# A helical minibinder against a mycobacterial anti-anti-sigma factor

The starting design was a 91-residue minibinder that laid its second and third helices against the anti-anti-sigma factor of Mycolicibacterium neoaurum.

Target sequence: MIRVAGVVDMLTAQILVERLDLALATAPSTLIVDLTEVEFFAAAGIAAVVHAHRIAGHACGLAVVADSYVVLRPITLSNADQEVNLCASMRDAFMLLDITVD

Starting design: PRKKLKAFLEDADPDIIVLVEQLYRTFKRFKNKNSKKKLIEELELMAEVLAKGNKKSASKLVELILEYVEETDDIDEVIKFIKDAIEKYRR

Predicted starting complex, target first:
Amino acid sequence: MIRVAGVVDMLTAQILVERLDLALATAPSTLIVDLTEVEFFAAAGIAAVVHAHRIAGHACGLAVVADSYVVLRPITLSNADQEVNLCASMRDAFMLLDITVD
Amino acid sequence: PRKKLKAFLEDADPDIIVLVEQLYRTFKRFKNKNSKKKLIEELELMAEVLAKGNKKSASKLVELILEYVEETDDIDEVIKFIKDAIEKYRR
């Protein structure tokens, strides 16, 4: 799981991209990107999660967790939610990725 | 560039207001960092992301905003235009 907080924009998104690339390089079966603590999410953030989704492909089930307006609005404005697996909660992400919880 | 942008907004679907609000936040973010170059790069990426998502009208709005930014010496002028547009749509 990768947890992101604060601002994701052109100035900061490279850090997120590097974390995603490193996580995916371990060839995980699932990856959850938790954006619930993000305070600002710009086009560079959208590009980062779409990039990670495309790298994950069919080999890694990737889910993006967001429940705030500041993340949901830019993702839906761009139709990126039609490509990435956008979940409202960690529970929904676990269900989507078929991860057993108690 | 201002007139083209105003005309575009008059013809746009009211749903465009969500994009206009996102643009306002973006401008305020980058003005606080005093980086016109980075603002331009973020807007260029926003237009590209919108176009790839088949949001051509939204992408066009961002392109018109880019023209305004590139032709003005004063980013505060663009911010005021965007703020006024938001207030107009909310009535």
């Amino acid at each position: 799981m990768i947890r992101v907080a604060g601002v994701v924009d052109m100035l900061t998104a490279q850090i997120l991209v590097e974390r995603l690339d490193l996580a995916l390089a371990t060839a995980p079966s699932t990856l959850i990107v938790d954006l619930t603590e993000v305070e600002f999410f710009a086009a560079a953030g959208i590009a980062a999660v779409v990039h990670a989704h495309r790298i994950a492909g069919h080999a890694c089930g990737l889910a993006v967790v967001a429940d705030s307006y500041v993340v949901l609005r830019p993702i839906t404005l761009s139709n990126a939610d039609q490509e990435v697996n956008l979940c409202a909660s960690m529970r929904d992400a676990f269900m989507l990725l078929d991860i057993t919880v108690d | 560039p201002r007139k083209k942008l105003k005309a575009f907004l008059e013809d746009a679907d009211p749903d465009i207001i969500v994009l206009v609000e996102q643009l306002y936040r973006t401008f305020k973010r980058f003005k606080n960092k005093n980086s016109k170059k980075k603002l331009i790069e973020e807007l260029e990426l926003m237009a590209e992301v919108l176009a790839k998502g088949n949001k051509k009208s939204a992408s066009k709005l961002v392109e018109l905003i880019l023209e305004y930014v590139e032709e003005t010496d004063d980013i505060d002028e663009v911010i005021k235009f965007i703020k006024d547009a938001i207030e107009k749509y909310r009535r």

Binder helix 2 ran from the target's R73 and L77, past its F40 and F41, to the loop carrying its D9, M10 and L11. Helix 3 ran back from that loop, across the target's A43, A44 and I46, to its L77, S78 and N79. All structures here were modelled, and each substitution's effect was judged from the predicted interface, not measured.

## Along helices 2 and 3

The first candidate changed R to V at position 29, where the arginine had rested against target V7 and F40 and formed a salt bridge with target D9. The substitution was predicted to be harmful. No reliable pose emerged, but a short, neutral valine could not have kept the salt bridge, a likely part of the cost.

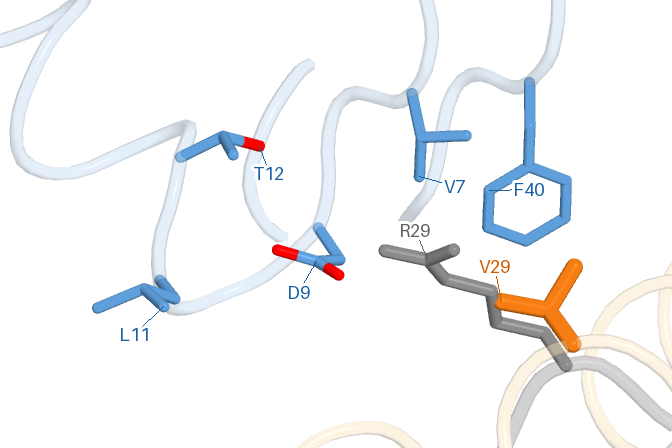
R to V at position 29 near target V7, D9 and F40, with the old side chain gray, the new one orange and target residues blue. In every panel, a dashed line is a polar contact in that particular model; the discussion ignores those that don't recur across predictions.

Next came L to W at position 19, Q to M at position 22 and V to Y at position 49. The leucine had touched target L77, the glutamine had hydrogen-bonded to the backbone of target F41, and the valine had met target I46. Together they were predicted to be very harmful, and the binder's placement became uncertain. Methionine could not replace the amide's hydrogen bond, and the two large rings may have crowded the interface.

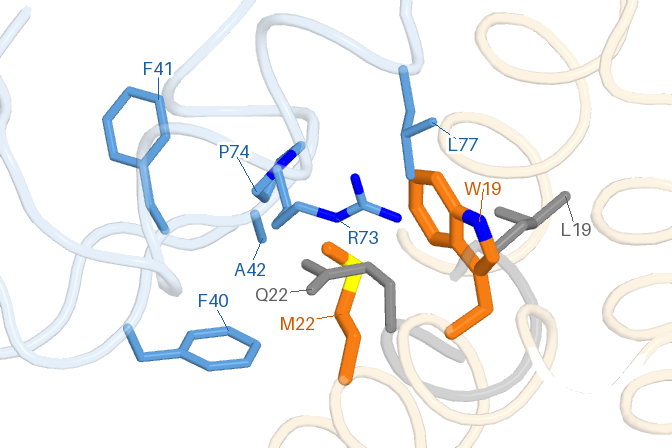
Q to M at position 22 and L to W at position 19, beside target F40, F41 and L77.

A change of G to N at position 53 altered the end of helix 3, where the glycine backbone had hydrogen-bonded to target N79. The prediction was strongly harmful, with no dependable pose. The site may have lacked room for a side chain, or needed a backbone shape that suits glycine.

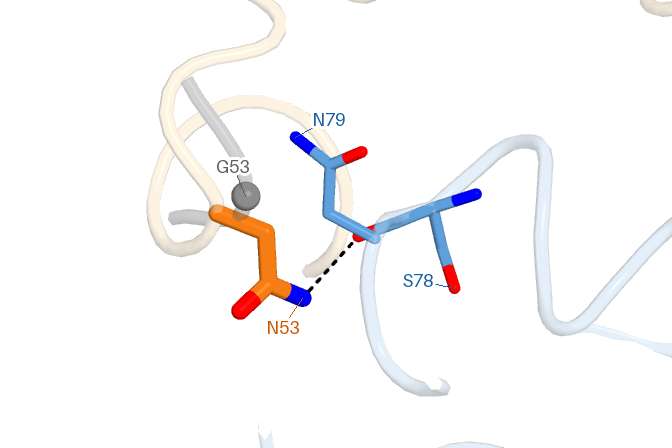
G to N at position 53, beside target S78 and N79.

In the middle of helix 3, M to W at position 46 replaced a methionine that had touched only target A43. This was predicted to be helpful, and the candidate became the running best. The tryptophan lay against target A42, A43, I46, P74 and L77, suggesting that its broad ring covered a nonpolar patch that methionine had left underused. Binder Q22 also gained contact with target F40, while binder R29 shifted from that ring toward target D9 and L11.

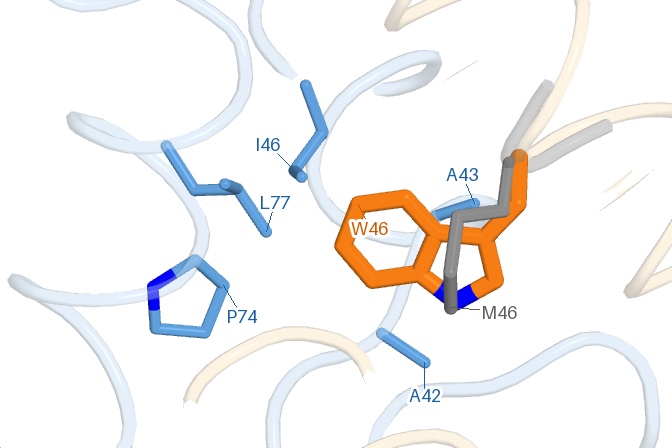
M to W at position 46, among target A42, A43, I46, P74 and L77.

## The edges of the site and the target's M10 loop

With binder W46 carried forward, a candidate combined F to H at position 30 with K to R at position 55. The phenylalanine had covered target D9, M10 and L11, and the lysine, in a binder loop, had leaned on target L77. The pair was predicted to be harmful. The arginine hydrogen-bonded to target N79 and the backbone of target L77, but the histidine held no lasting contact, and binder Q22 let go of target F40 and F41. Those losses probably outweighed the new bonds.

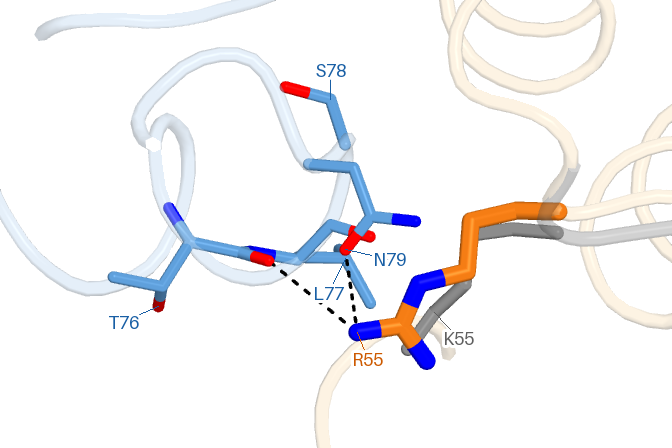
K to R at position 55, near target L77, S78 and N79.

Another candidate made R to K at position 25, F to Y at position 30 and K to L at position 55. The arginine had touched target F40 and hydrogen-bonded to the backbone of target E39; the other two had met the target's M10 loop and L77, respectively. Modelling marked the set as harmful. The tyrosine found a hydrogen bond to the backbone of target M10 but packed only against target L11, the new lysine lost the bond to target E39, and the leucine merely grazed target L77. Several small losses seem to have added up.

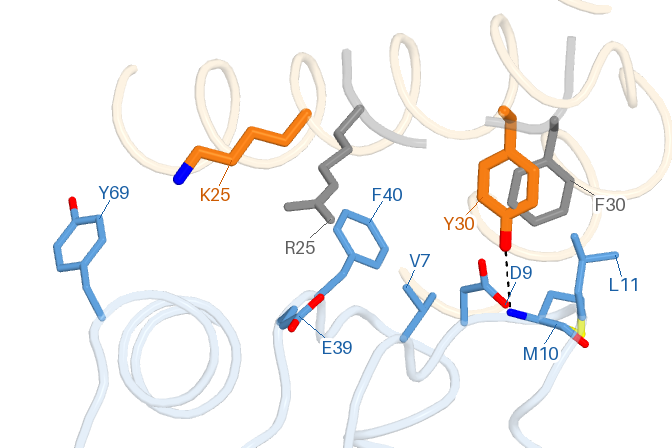
F to Y at position 30 and R to K at position 25, with target M10, L11, E39 and F40.

On helix 3, K to I at position 38 accompanied E to R at position 42. The lysine had touched target L11, and the glutamate had hydrogen-bonded to the backbone of target M10, A43 and A44. The combination was predicted to be very harmful and gave no trustworthy pose. A carboxylate can accept hydrogen bonds from exposed backbone NH groups at the start of a helix, a role that arginine, a donor, probably could not fill.

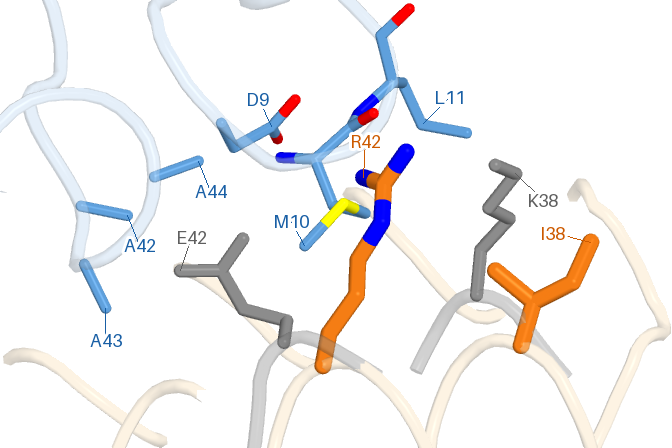
E to R at position 42 and K to I at position 38, laid onto the earlier pose near target M10, L11, A43 and A44.

E to R at position 42 was also paired with R to F at position 29. This replaced both the backbone-binding glutamate and the arginine that had bridged to target D9. Again the predicted effect was severely harmful, and the pose was unresolved. Losing polar anchors on both helices was a plausible cause.

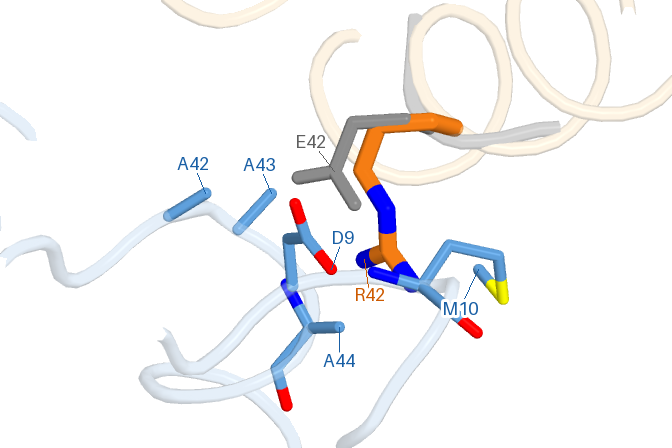
E to R at position 42, laid onto the earlier pose beside target D9, M10, A43 and A44.

## The nonpolar face of helix 3

One candidate carried L to M at position 45, W to L at position 46 and L to V at position 50. Binder L45 had touched target M10, A43, A44 and A47, the tryptophan had covered its central patch, and binder L50 had met target L77 and S78. Although all three stayed nonpolar, the substitutions were predicted to be very harmful. No firm pose remained, which suggested that side-chain shape mattered as well as hydrophobicity.

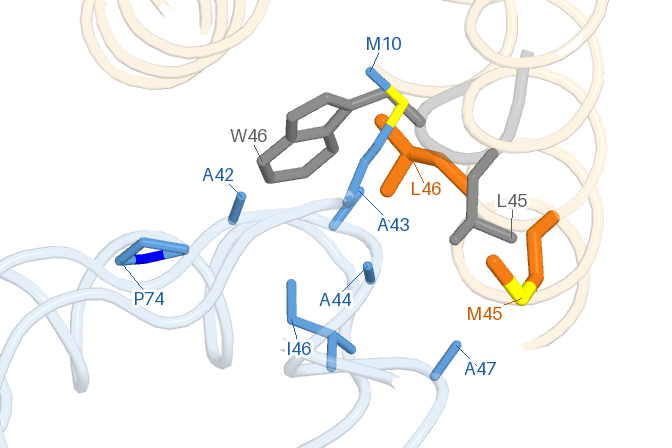
W to L at position 46 and L to M at position 45, near target M10, A43, I46 and P74.

V to I at position 49 and L to I at position 50 followed. The valine had only brushed target A43 and S78, while the leucine had sat against target L77 and S78. These came out as strongly harmful in the prediction, leaving the binder without a clear placement. The contacts did not explain so large an effect from such modest changes.

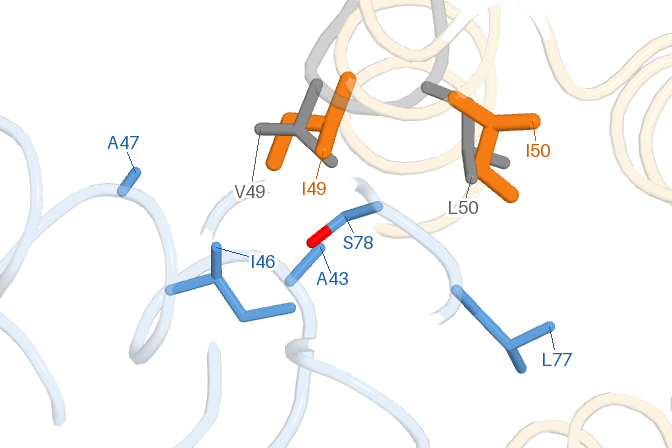
V to I at position 49 and L to I at position 50, with target A43, I46, L77 and S78.

The next candidate joined V to Y at position 18, L to F at position 45 and W to L at position 46. The valine had touched target R73, and the other two had packed around target A43. The trio was predicted to be very harmful, with no reliable pose. It may have added bulk where space was tight while removing it where it was useful.

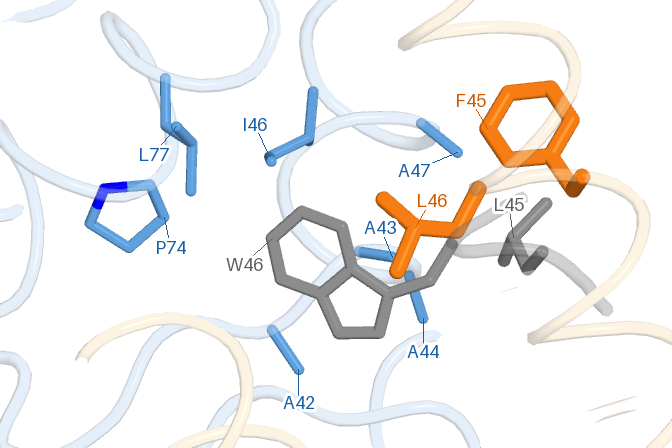
L to F at position 45 and W to L at position 46, near target A43, A44, A47 and P74.

I to R at position 17 came with F to L at position 30 and L to A at position 50. The isoleucine had made no steady target contact, whereas the phenylalanine had covered the target's M10 loop and the leucine its L77 and S78. The modelled outcome was severely harmful and the pose doubtful. Smaller side chains probably thinned the packing at both ends of the site.

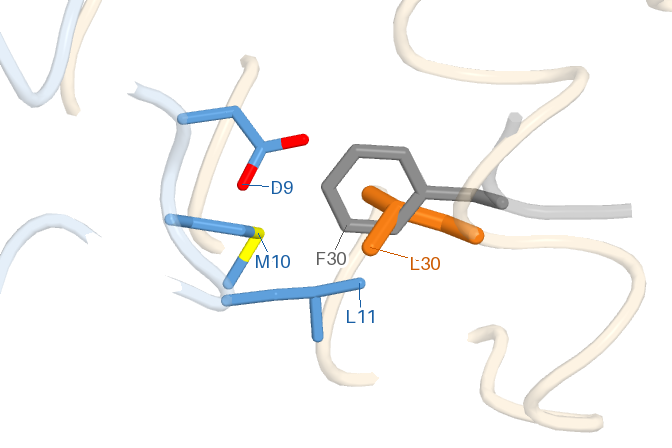
F to L at position 30, beside target D9, M10 and L11.

## Around the target's exposed backbone

A candidate made K to Y at position 38, E to Q at position 41 and E to R at position 42. The old residues had met, in order, the target's L11, its M10, and the backbone of its M10, A43 and A44. This was predicted to be very harmful, and no convincing pose formed. As in the earlier arginine variants, the lost carboxylate at position 42 was the suspect, though it was not isolated.

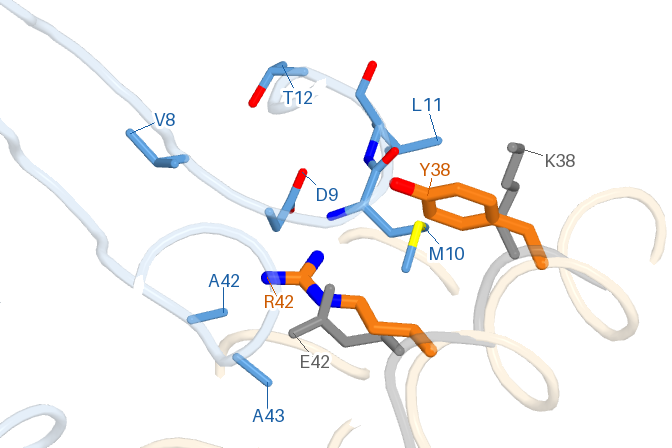
E to R at position 42 and K to Y at position 38, laid onto the earlier pose near target M10, L11 and A43.

Helix 2 then received Q to N at position 22, T to S at position 26 and K to Y at position 33. The glutamine had touched target F40 and bonded to the backbone of target F41, the threonine had grazed target F40, and the lysine had rested on target L11. The set was predicted to be helpful, and all three entered the running best. Asparagine kept the glutamine's contacts, serine lightly touched target F40 and A42, and tyrosine lay on target L11. Binder E42 gained packing against target A42 and D9, despite the latter's like charge. Smaller residues may have allowed closer seating, and a ring may have suited the leucine, but their contributions could not be separated.

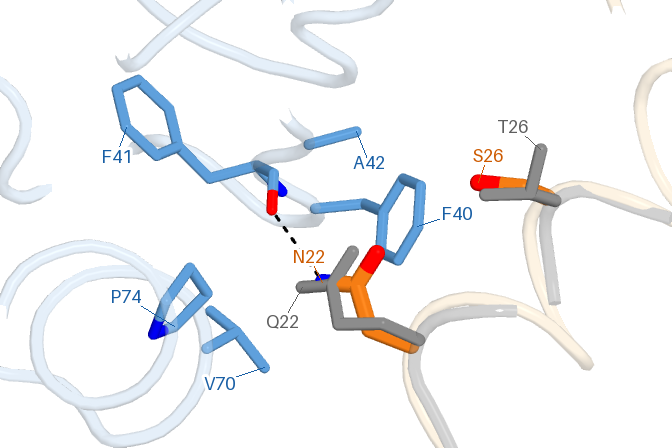
Q to N at position 22 and T to S at position 26, near target F40, F41 and A42.

On its own, E to W at position 42 replaced the glutamate bonded to the backbone of target M10, A43 and A44. The prediction was strongly harmful, with the pose undetermined. This isolated the position: a bulky ring presumably could neither fit there nor accept those hydrogen bonds.

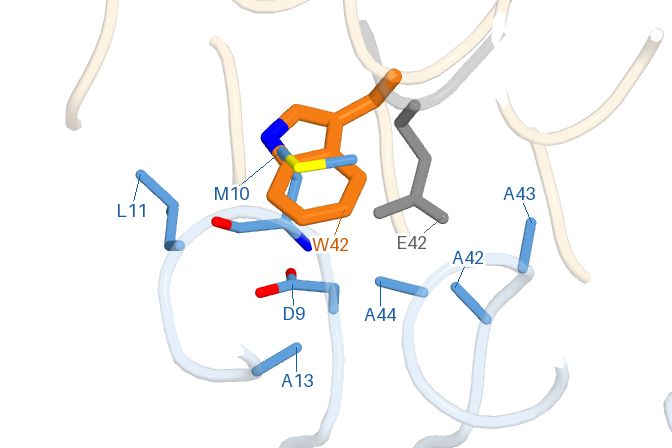
E to W at position 42, laid onto the earlier pose among target M10, A43 and A44.

E to W at position 42 was then combined with W to V at position 46, exchanging that glutamate and the ring that had reached target I46, P74 and L77. This too was predicted to be very harmful and yielded no credible pose. Moving the tryptophan one helical turn likely sacrificed both the hydrogen bonds and the central packing.

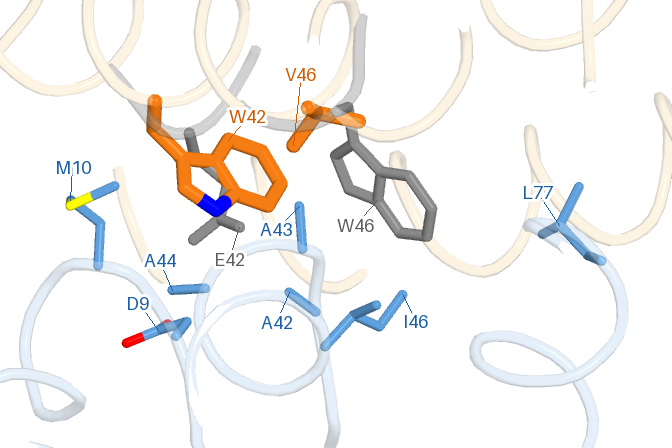
E to W at position 42 and W to V at position 46, laid onto the earlier pose near target M10, A43, I46 and L77.

## The L77 edge and the binder's body

K to R at position 55 was paired with R to Q at position 91. The lysine by now only skimmed target L77 and N79, and the terminal arginine had no steady target contact. Predicted to be helpful, both substitutions joined the running best. Binder R55 packed against target L77 and hydrogen-bonded to its backbone, although binder W46 lost touch with that residue. Binder Q91 made no steady contact, so the new bond was the likelier, though unproven, explanation. The same arginine had appeared in the earlier candidate with histidine at position 30, which may have masked a benefit.

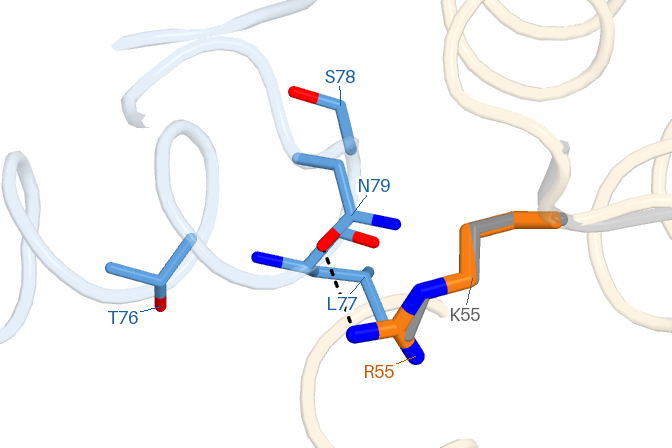
K to R at position 55, beside target T76, L77, S78 and N79.

Another candidate made E to A at position 42, L to Y at position 50 and G to N at position 53. The glutamate had held the target backbone, the leucine had touched target L77 and S78, and the glycine had bonded to target N79. The computed effect was severely harmful, with no settled pose. Alanine removed the like charge near target D9 but also the hydrogen-bonding group, and the asparagine had already been very costly alone.

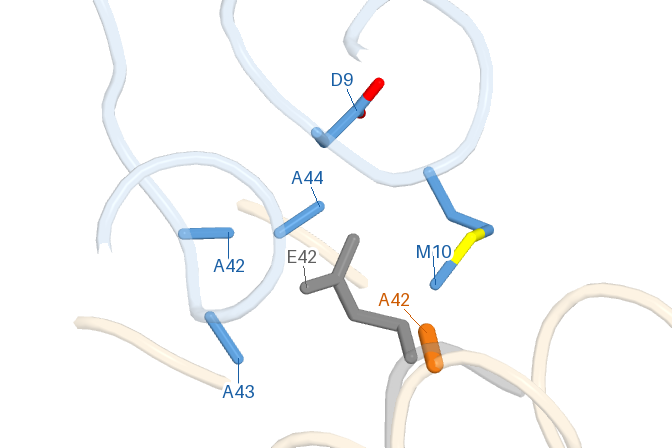
E to A at position 42, laid onto the earlier pose near target D9, M10, A43 and A44.

L to I at position 43 and I to A at position 65 changed residues in helices 3 and 4 that had no lasting target contact. They were predicted to be harmful. Neither new residue engaged the target, although binder D15 gained a salt bridge with target R73. The contacts did not explain the decline; looser packing within the binder was one possibility.

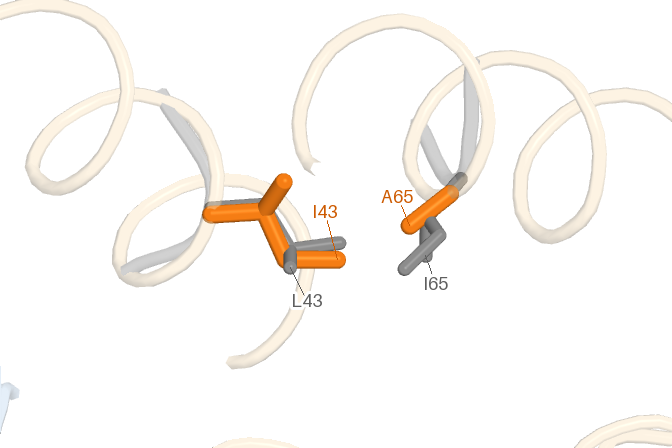
L to I at position 43 and I to A at position 65, with no target residue close enough to draw.

## The whole interface

The best design overall carried N22, S26, Y33, W46, R55 and Q91. It was predicted to be far better than the start, and its interface was modelled with confidence.

Final design: PRKKLKAFLEDADPDIIVLVENLYRSFKRFKNYNSKKKLIEELELWAEVLAKGNRKSASKLVELILEYVEETDDIDEVIKFIKDAIEKYRQ

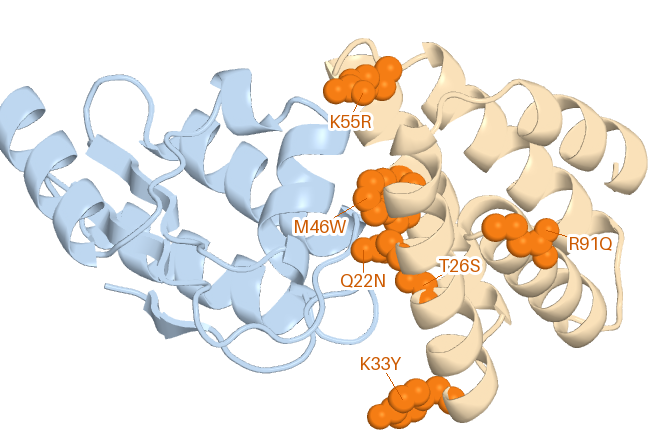
The final complex, with the target pale blue, the binder pale orange and side chains that differ from the start as orange spheres.

At the centre, the predictions favored a binder with glutamate at position 42 to bond to the backbone of target M10, A43 and A44, and tryptophan at position 46 to cover target A43, I46 and P74. Binder L45, V49, L50 and G53 completed that face. On helix 2 they favored an amide at position 22 for the backbone of target F41, arginines at positions 25 and 29 for the target's E39 backbone and D9, and phenylalanine at position 30 and tyrosine at position 33 against target L11. Arginine at position 55 suited the backbone of target L77. Only positions 29, 42, 46 and 53 were changed singly, so the other preferences were less certain.

The predictions argued against replacing binder E42, R29 or G53, shrinking its W46, or reshaping its F30 and L50. Even conservative substitutions, and those away from the target, could not be assumed harmless.